Designing a nanobody against the Rpn6 N-terminal domain

The target, a malvid 26S proteasome regulatory subunit Rpn6 N-terminal domain-containing protein, has this sequence: MSSSYLPATTDSIAQALEASNRSDSISILYRVLDDPSSSPDALRIKEQAITNLSDYLREENRAQDLCNLLTVETLLFTDSQGKNCQNCQGNY

The binder, a nanobody (VHH), starts from this one: QVQLVESGGGLVQAGGSLRLSCAASGITISNYGIGWYRQAPGKERELVAGIVISLGSTYYADSVKGRFTISRDNAKNTVYLQMNSLKPEDTAVYYCAAIDNYDPGYRYWGQGTQVTVSS

In silico complex, binder last:
């Protein structure tokens, strides 16, 4: 059964970076994260996708989406720790 | 206080099935990411399956894809891992972890449940 994800590959990241506008770039990066693969290569690509998405979501002031994304990051990367928590909860 | 209690582990022959449960208290799982991780002796703890409930997204390690299914029952505040076609390589302590969607840098861990798959 096929899905609407993009394969977690360097080509898919390049497609996101070459998109004509921010909204398309964000959409492509989310589709990369929907790739069901958890191979080491796929996870490396998903980490790149998360980095780019985090930057875009911060610039767009999309705090809830950033919280969701960082939850995914912590879930997928077992050696991750409290990086960027302050963006989700505020600084006070 | 967040508490996660794993259950359902045990000894099973290769090819068999087990269902693990992670019962949560002190939280409502709908605001959390929940993961099943495993650690075999002498190895690092690794993600097996995860769900971010607010997104409805699921994630699987390639080694278990097609054999394991993560699911949830919000009414029971519980997350499940259905493990089918078990292999000796699946032998490990299985841990449930919860990630607060609003403080996502930290995992809250359960105590673990042993799964042993004999050949």
């Amino acid at each position: 059964m096929s899905s609407s994800y993009l394969p977690a590959t360097t080509d898919s990241i390049a497609q996101a970076l070459e998109a004509s506008n921010r909204s398309d770039s964000i959409s492509i990066l989310y589709r990369v994260l929907d790739d069901p693969s958890s191979s080491p290569d796929a996870l490396r690509i998903k980490e790149q996708a998360i980095t780019n998405l985090s930057d875009y979501l911060r610039e767009e002031n999309r705090a809830q989406d950033l919280c969701n994304l960082l939850t995914v990051e912590t879930l997928l990367f077992t050696d991750s720790q409290g990086k960027n928590c302050q963006n989700c909860q505020g600084n006070y | 206080q967040v508490q996660l209690v794993e259950s359902g582990g045990g000894l099973v022959q290769a090819g068999g099935s087990l269902r693990l449960s992670c019962a949560a208290s002190g939280i409502t799982i709908s605001n959390y990411g929940i993961g099943w991780y495993r650690q075999a002796p002498g190895k690092e703890r690794e993600l097996v399956a995860g769900i971010v409930i607010s997104l409805g997204s699921t994630y699987y390690a390639d080694s278990v894809k097609g054999r394991f299914t993560i699911s949830r029952d919000n009414a029971k505040n519980t997350v499940y891992l259905q493990m089918n076609s078990l292999k000796p390589e699946d032998t490990a302590v299985y841990y449930c972890a919860a990630i607060d969607n609003y403080d996502p840098g930290y995992r809250y861990w359960g105590q673990g449940t042993q799964v042993t798959v004999s050949s």

The site centres on a helical stretch of the target, where T71, V72, L75 and L76 offer a packing surface and N68 offers hydrogen bonds. The nanobody's CDR2, CDR3 and framework lie against this stretch and reach the target's loops at P36 to S39 and at T78. All structures and binding effects described here come from computation, not measurement.

Numbering runs sequentially along each chain, not by an antibody scheme. Every swap is in the binder, and each design is compared with the baseline, the best design up to that point.

1. Q: Binder S54 in CDR2 hydrogen-bonds to target N68, and Y106 in CDR3 grazes target C85. Are S to V at position 54 and Y to V at position 106 predicted to favor or disfavor binding? A: They strongly disfavor it, and no reliable pose emerges. Valine cannot replace serine's hydrogen bond and is bulkier near the backbone, though either swap could be responsible.

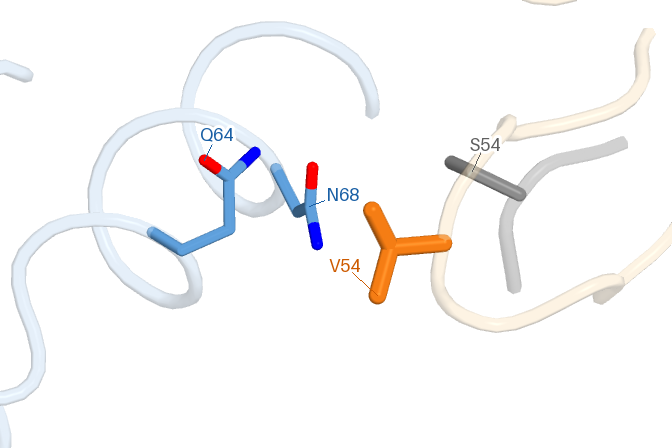
S to V at position 54 beside target Q64 and N68, with the old side chain gray, the new one orange and target residues blue. Only one of the repeated predictions is pictured each time, with dashes for its possible hydrogen bonds; the text follows the consensus of the predictions, so the two can differ.

2. Q: Binder S57 in CDR2 has no lasting contact, and D103 in CDR3 brushes target C85. Do S to F at position 57 and D to Y at position 103 make the modelled association less stable? A: No, it becomes more stable, and this design is the new baseline. F57 packs against target V72 and L76, while Y103 finds no steady partner. The framework gains contacts with target S80 and Q81, though binder Y59 leaves target V72 and L75. Covering hydrophobic surface with a ring is a plausible source of the gain.

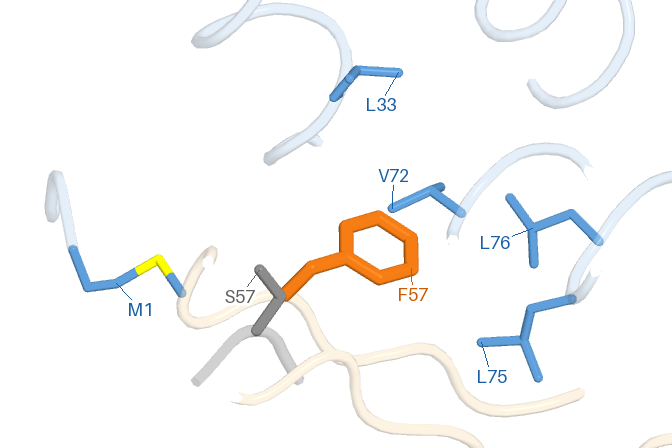
S to F at position 57, with target L33, V72, L75 and L76.

3. Q: Binder V52 in CDR2 rests on target T71 and V72, and G105 in CDR3 skims target T74 and Q89. Would V to A at position 52 and G to Y at position 105 weaken or strengthen the predicted grip? A: They weaken it greatly, leaving no dependable pose. Alanine may cover too little of the helix, or tyrosine may crowd the CDR3 loop.

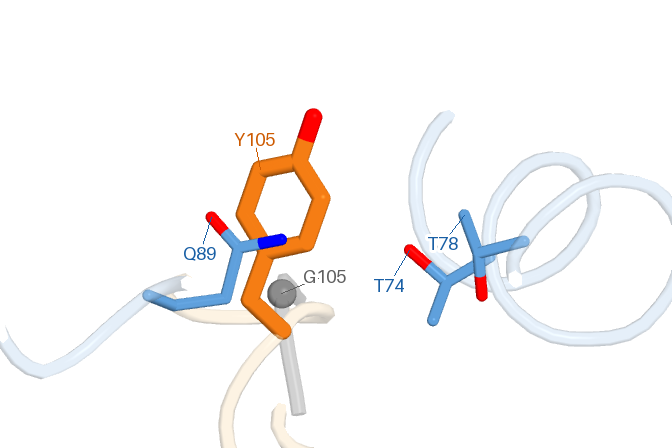
G to Y at position 105, overlaid on the baseline pose, with target T74, T78 and Q89.

4. Q: In CDR2, binder G50 just reaches target L75, and F57 lies on target V72 and L76. Is binding expected to be better or worse after G to P at position 50 and F to L at position 57? A: Much worse, and the binder cannot be placed with confidence. Proline restricts the backbone and may distort the strand, while leucine lacks the ring's broad face.

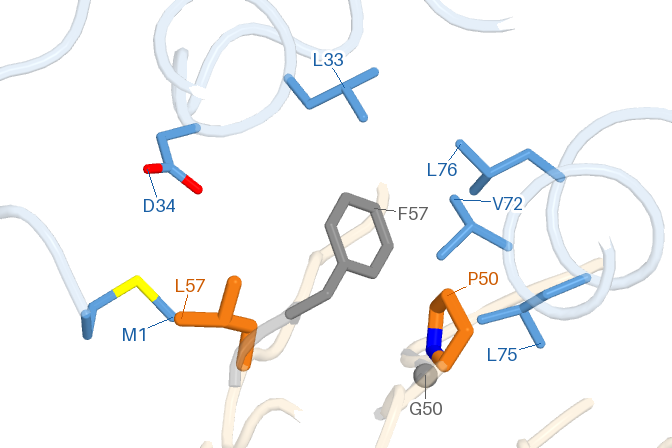
G to P at position 50 and F to L at position 57, overlaid on the baseline pose, with target V72, L75 and L76.

5. Q: Binder Y59 in CDR2 packs against target S38 and L76, and Y102 in CDR3 against target Q64. With Y to I at position 59 and Y to S at position 102, would the modelled binder hold on more firmly? A: No, less firmly. I59 keeps only target L76, S102 has no steady contact, and the framework lets go of target S80 and Q81. The smaller side chains probably cover too little surface.

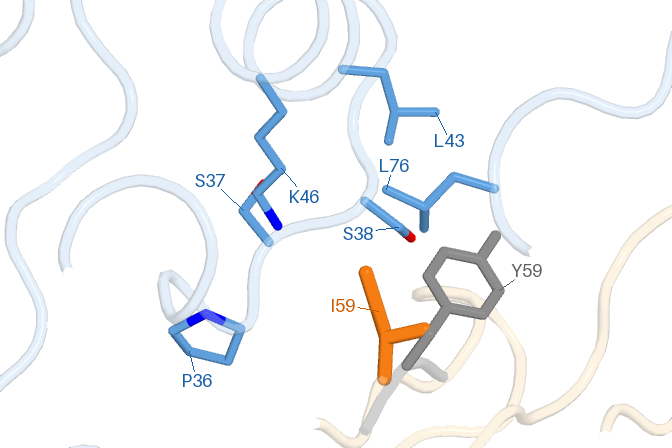
Y to I at position 59, with target S38, L43 and L76.

6. Q: In CDR2, binder G50 grazes target L75 and G56 grazes target M1. True or false: G to L at position 50 and G to Y at position 56 are predicted to favor binding. A: False; they strongly disfavor it, and no convincing complex forms. These glycines may supply room or backbone flexibility that large residues remove.

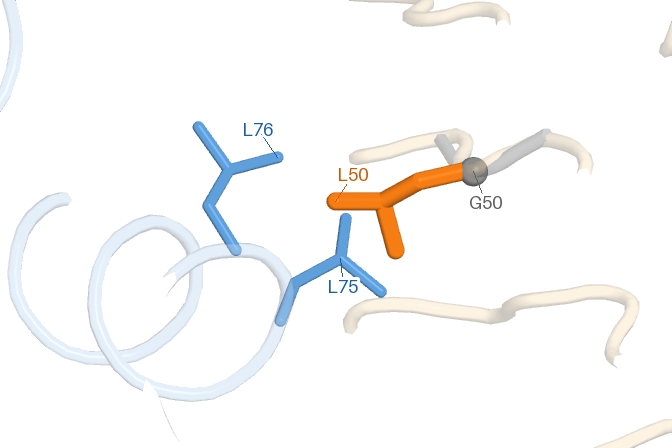
G to L at position 50, overlaid on the baseline pose, with target L75 and L76.

7. Q: In CDR3, binder N101 hydrogen-bonds to target N68 and T71. Binder R107 bonds to the target backbone at T74, T78 and D79, also bonds to T78's side chain, and leans on S80. How do N to Q at position 101 and R to Q at position 107 affect predicted binding? A: They disfavor it heavily. Q101 only brushes the helix, Q107 merely packs against target T74, and the hydrogen bonds at both positions disappear. Shorter and uncharged, glutamine seems unable to span the backbone oxygens that arginine reaches.

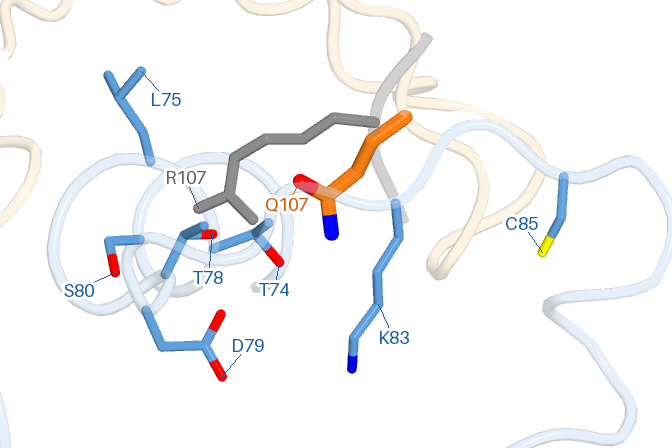
R to Q at position 107, with target T74, T78, D79 and S80.

8. Q: Binder G33 in CDR1 lightly touches target T71, and G56 in CDR2 lightly touches target M1. Do G to D at position 33 and G to F at position 56 destabilize the modelled association? A: Yes, severely, with no trustworthy pose. Aspartate may bury a charge against the helix, and this is another poor result involving a ring at position 56.

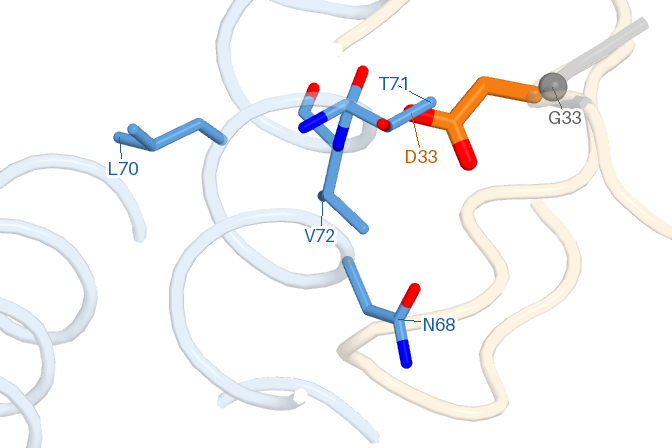
G to D at position 33, overlaid on the baseline pose, with target N68, T71 and V72.

9. Q: Binder L55 in CDR2 packs against target N68, and D100 in CDR3 brushes target T71. Do L to M at position 55 and D to S at position 100 weaken or strengthen the computed grip? A: They strengthen it, and both join the baseline. M55 keeps target N68 and adds Y30 and V72, while S100 still only brushes T71. Binder W109 also meets target N84, though binder Y106 stops packing on target Q86. Methionine's flexible reach may explain the gain, but removing a charge could contribute.

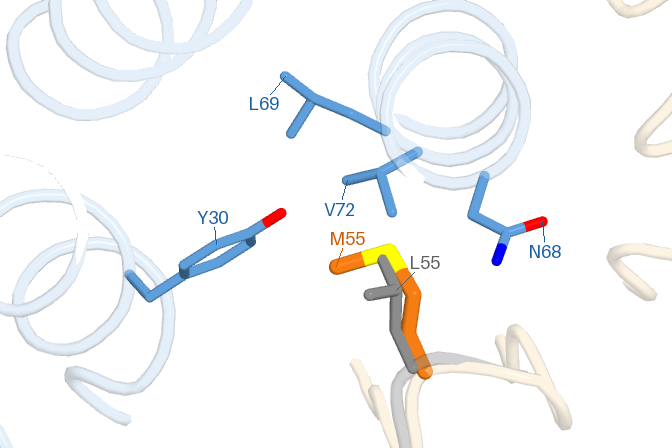
L to M at position 55, with target Y30, N68, L69 and V72.

10. Q: Binder G35 in CDR1 skims target L75, and Y106 in CDR3 hydrogen-bonds to the backbone of target C85. Would the modelled binder do better or worse after G to L at position 35 and Y to R at position 106? A: Far worse, with no settled pose. Leucine may not fit beneath target L75, and arginine may be a poor substitute for a ring beside the target loop.

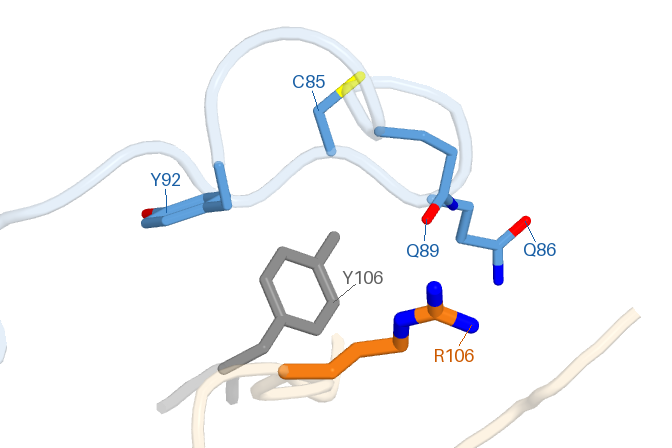
Y to R at position 106, overlaid on the baseline pose, with target C85, Q86, Q89 and Y92.

11. Q: Binder G50 sits just within reach of target L75, and R107 bonds to the target backbone at T74, T78 and D79. Given G to L at position 50 and R to E at position 107, would the predicted hold be firmer? A: No, far looser, and the placement is uncertain. Glutamate cannot donate hydrogen bonds to backbone oxygens, but leucine at position 50 is also a suspect, as in design 6.

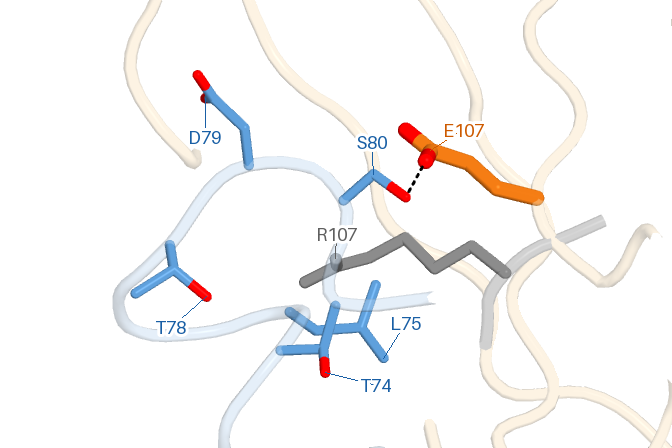
R to E at position 107, with target T74, T78, D79 and S80.

12. Q: Binder M55 covers target Y30, N68 and V72, while R107 bonds to the target backbone and packs against T74 and S80. True or false: M to L at position 55 and R to T at position 107 would favor computed binding. A: False; they disfavor it sharply. L55 loses target V72, and T107 only grazes target T74. Earlier baselines carry L55, so the loss of arginine's hydrogen bonds is the likelier main cause.

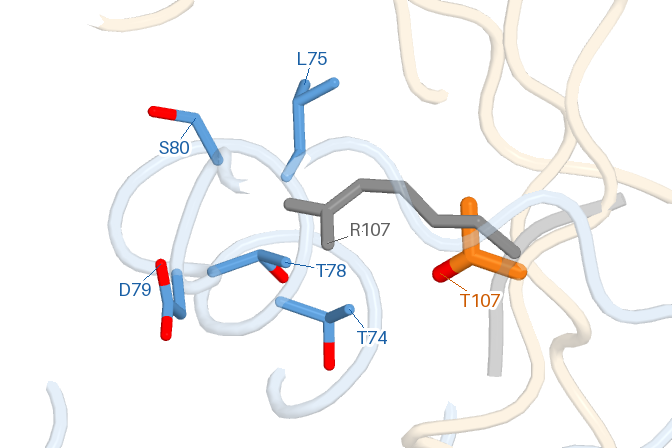
R to T at position 107, with target T74, T78, D79 and S80.

13. Q: Binder S54 hydrogen-bonds to target N68, and F57 rests on target V72 and L76. Do S to A at position 54 and F to Y at position 57 favor or disfavor predicted binding? A: Neither; it is about the same, and the baseline stays. Y57 keeps the same packing, while A54 only brushes target N68. Unless the swaps offset each other, serine's hydrogen bond is dispensable and the ring tolerates a hydroxyl.

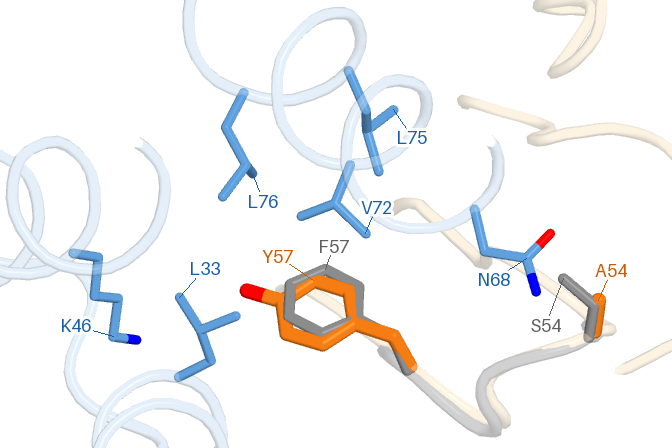
S to A at position 54 and F to Y at position 57, with target N68, V72 and L76.

14. Q: Binder G50 grazes target L75, and S54 bonds to target N68. Is the modelled association less stable with G to R at position 50 and S to L at position 54? A: Yes, much less, and no reliable pose is found. Arginine would put bulk and charge against a hydrophobic side chain. At position 54, alanine is tolerated while designs with valine or leucine fare badly, suggesting a size limit, although their partner swaps could be to blame.

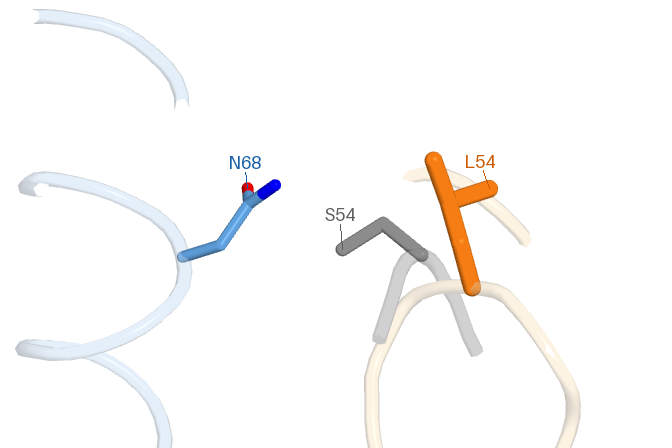
S to L at position 54, overlaid on the baseline pose, with target N68.

15. Q: In CDR3, binder I99 packs against target T71, T74 and L75, and N101 hydrogen-bonds to target N68 and T71. What do I to L at position 99 and N to S at position 101 do to the predicted grip? A: They strengthen it, and this design becomes the baseline. L99 keeps target T74 and L75, and S101 trades the hydrogen bonds for packing on target L70. Binder M55 gains target L69, and binder Y103 gains target C85. The direct contacts do not explain the improvement; CDR3 may simply settle more comfortably.

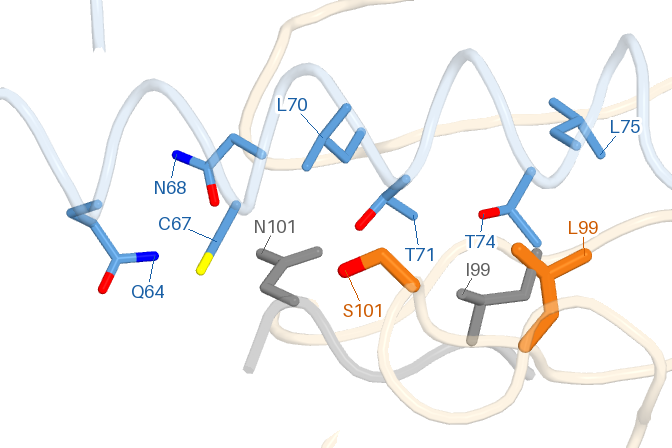
I to L at position 99 and N to S at position 101, with target N68, L70, T71, T74 and L75.

16. Q: Binder L99 lies on target T74 and L75. Binder R107 bonds to the target backbone at T74 and T78, and pairs its own backbone with target K83 and C85. Is predicted binding better or worse after L to V at position 99 and R to K at position 107? A: Worse. V99 adds target T71, and K107 keeps the bonds to T74 and T78, but the pairing with K83 and C85 goes, as do framework bonds to target Q81 and Q86. Lysine appears to replace arginine only in part.

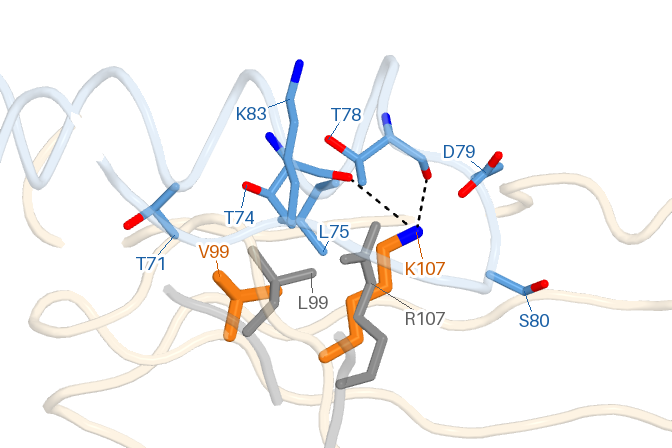
L to V at position 99 and R to K at position 107, with target T74, L75, T78 and K83.

17. Q: Binder V52 packs against target T71 and V72, and Y108 in CDR3 against target C85 and Q86. Would V to M at position 52 and Y to F at position 108 give a firmer hold in the model? A: No, a far weaker one, with no dependable pose. Phenylalanine preserves the ring, so suspicion falls on methionine. Together with design 3, this suggests that position 52 needs something close to valine's size.

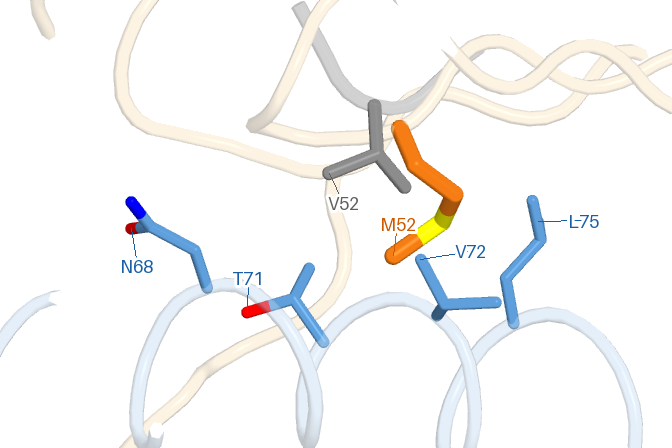
V to M at position 52, overlaid on the baseline pose, with target T71, V72 and L75.

18. Q: Binder F57 covers target V72, L75 and L76, and Y59 covers target S38 and L76. True or false: F to W at position 57 and Y to W at position 59 are expected to favor binding. A: False; they strongly disfavor it. W57 gains a hydrogen bond to the backbone of target L33, and W59 gains one to target S38. However, W57 leaves target L75, and binder S54 and M55 lose packing on target N68 and L69. The larger rings may shift CDR2 on the helix.

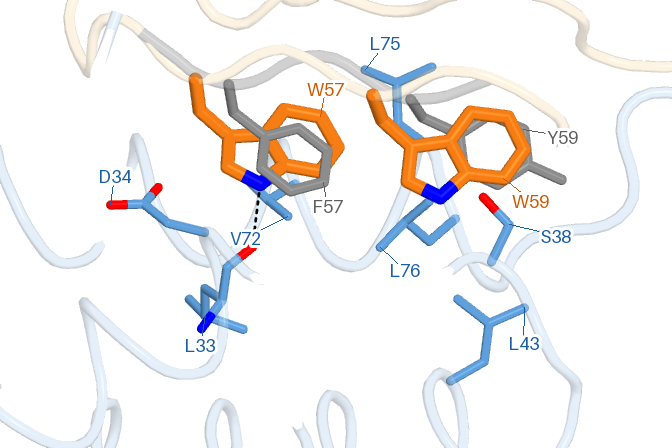
F to W at position 57 and Y to W at position 59, with target L33, S38, V72, L75 and L76.

19. Q: Binder F57 rests on target V72, L75 and L76, and Y103 on target C85, C88 and Y92. Do F to D at position 57 and Y to T at position 103 favor or disfavor computed binding? A: They disfavor it greatly, leaving no credible pose. Aspartate would set a charge against hydrophobic residues, and threonine probably cannot span the surface that tyrosine covers.

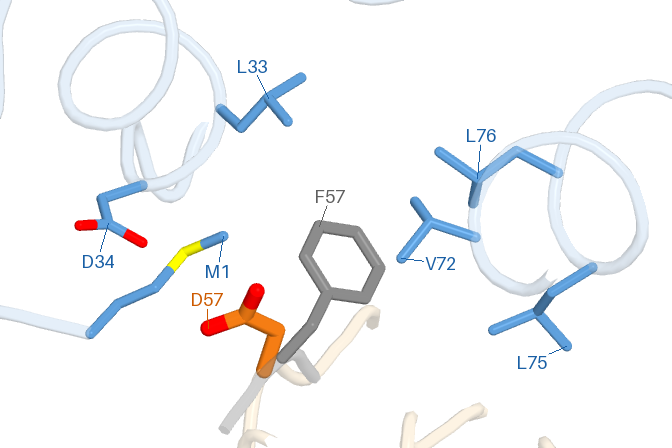
F to D at position 57, overlaid on the baseline pose, with target L33, V72, L75 and L76.

The best overall is design 15, which carries the swaps from designs 2, 9 and 15. It has a confidently modelled interface and is predicted to bind far better than the start. Its sequence is: QVQLVESGGGLVQAGGSLRLSCAASGITISNYGIGWYRQAPGKERELVAGIVISMGFTYYADSVKGRFTISRDNAKNTVYLQMNSLKPEDTAVYYCAALSSYYPGYRYWGQGTQVTVSS

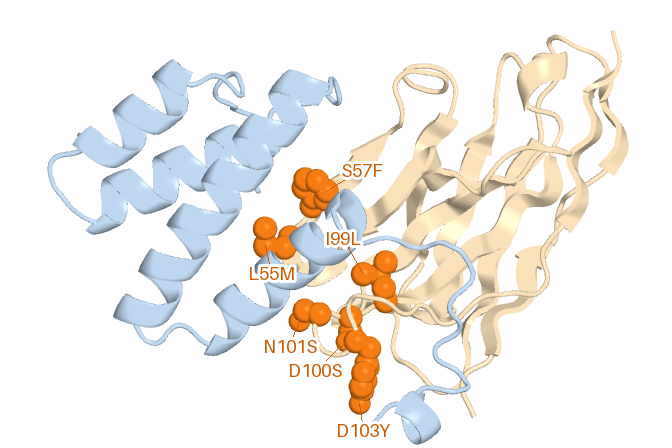
The whole final complex, with the target pale blue, the binder pale orange and side chains that differ from the start as orange spheres.

What does this target want from a binder? Because the swaps come in pairs, each position's role is an inference. The predictions favor close hydrophobic cover of the target helix: binder V52 on T71 and V72, flexible M55 reaching Y30 and L69, phenylalanine or tyrosine at 57 on V72 and L76, Y59 on S38 and L76, and L99 on T74 and L75. Small residues suit binder positions 54 and 101, where side-chain hydrogen bonds appear optional.

Beyond that helix, they favor arginine at binder position 107, bonding to the target backbone at T74 and T78, with binder Y103, Y106 and Y108 gathered around target C85. They argue against replacing that arginine, putting charge on the hydrophobic patch, enlarging both 57 and 59 to tryptophan, or filling the binder's glycine positions 33, 35, 50, 56 and 105, where even a light contact need not mean there is room for a side chain.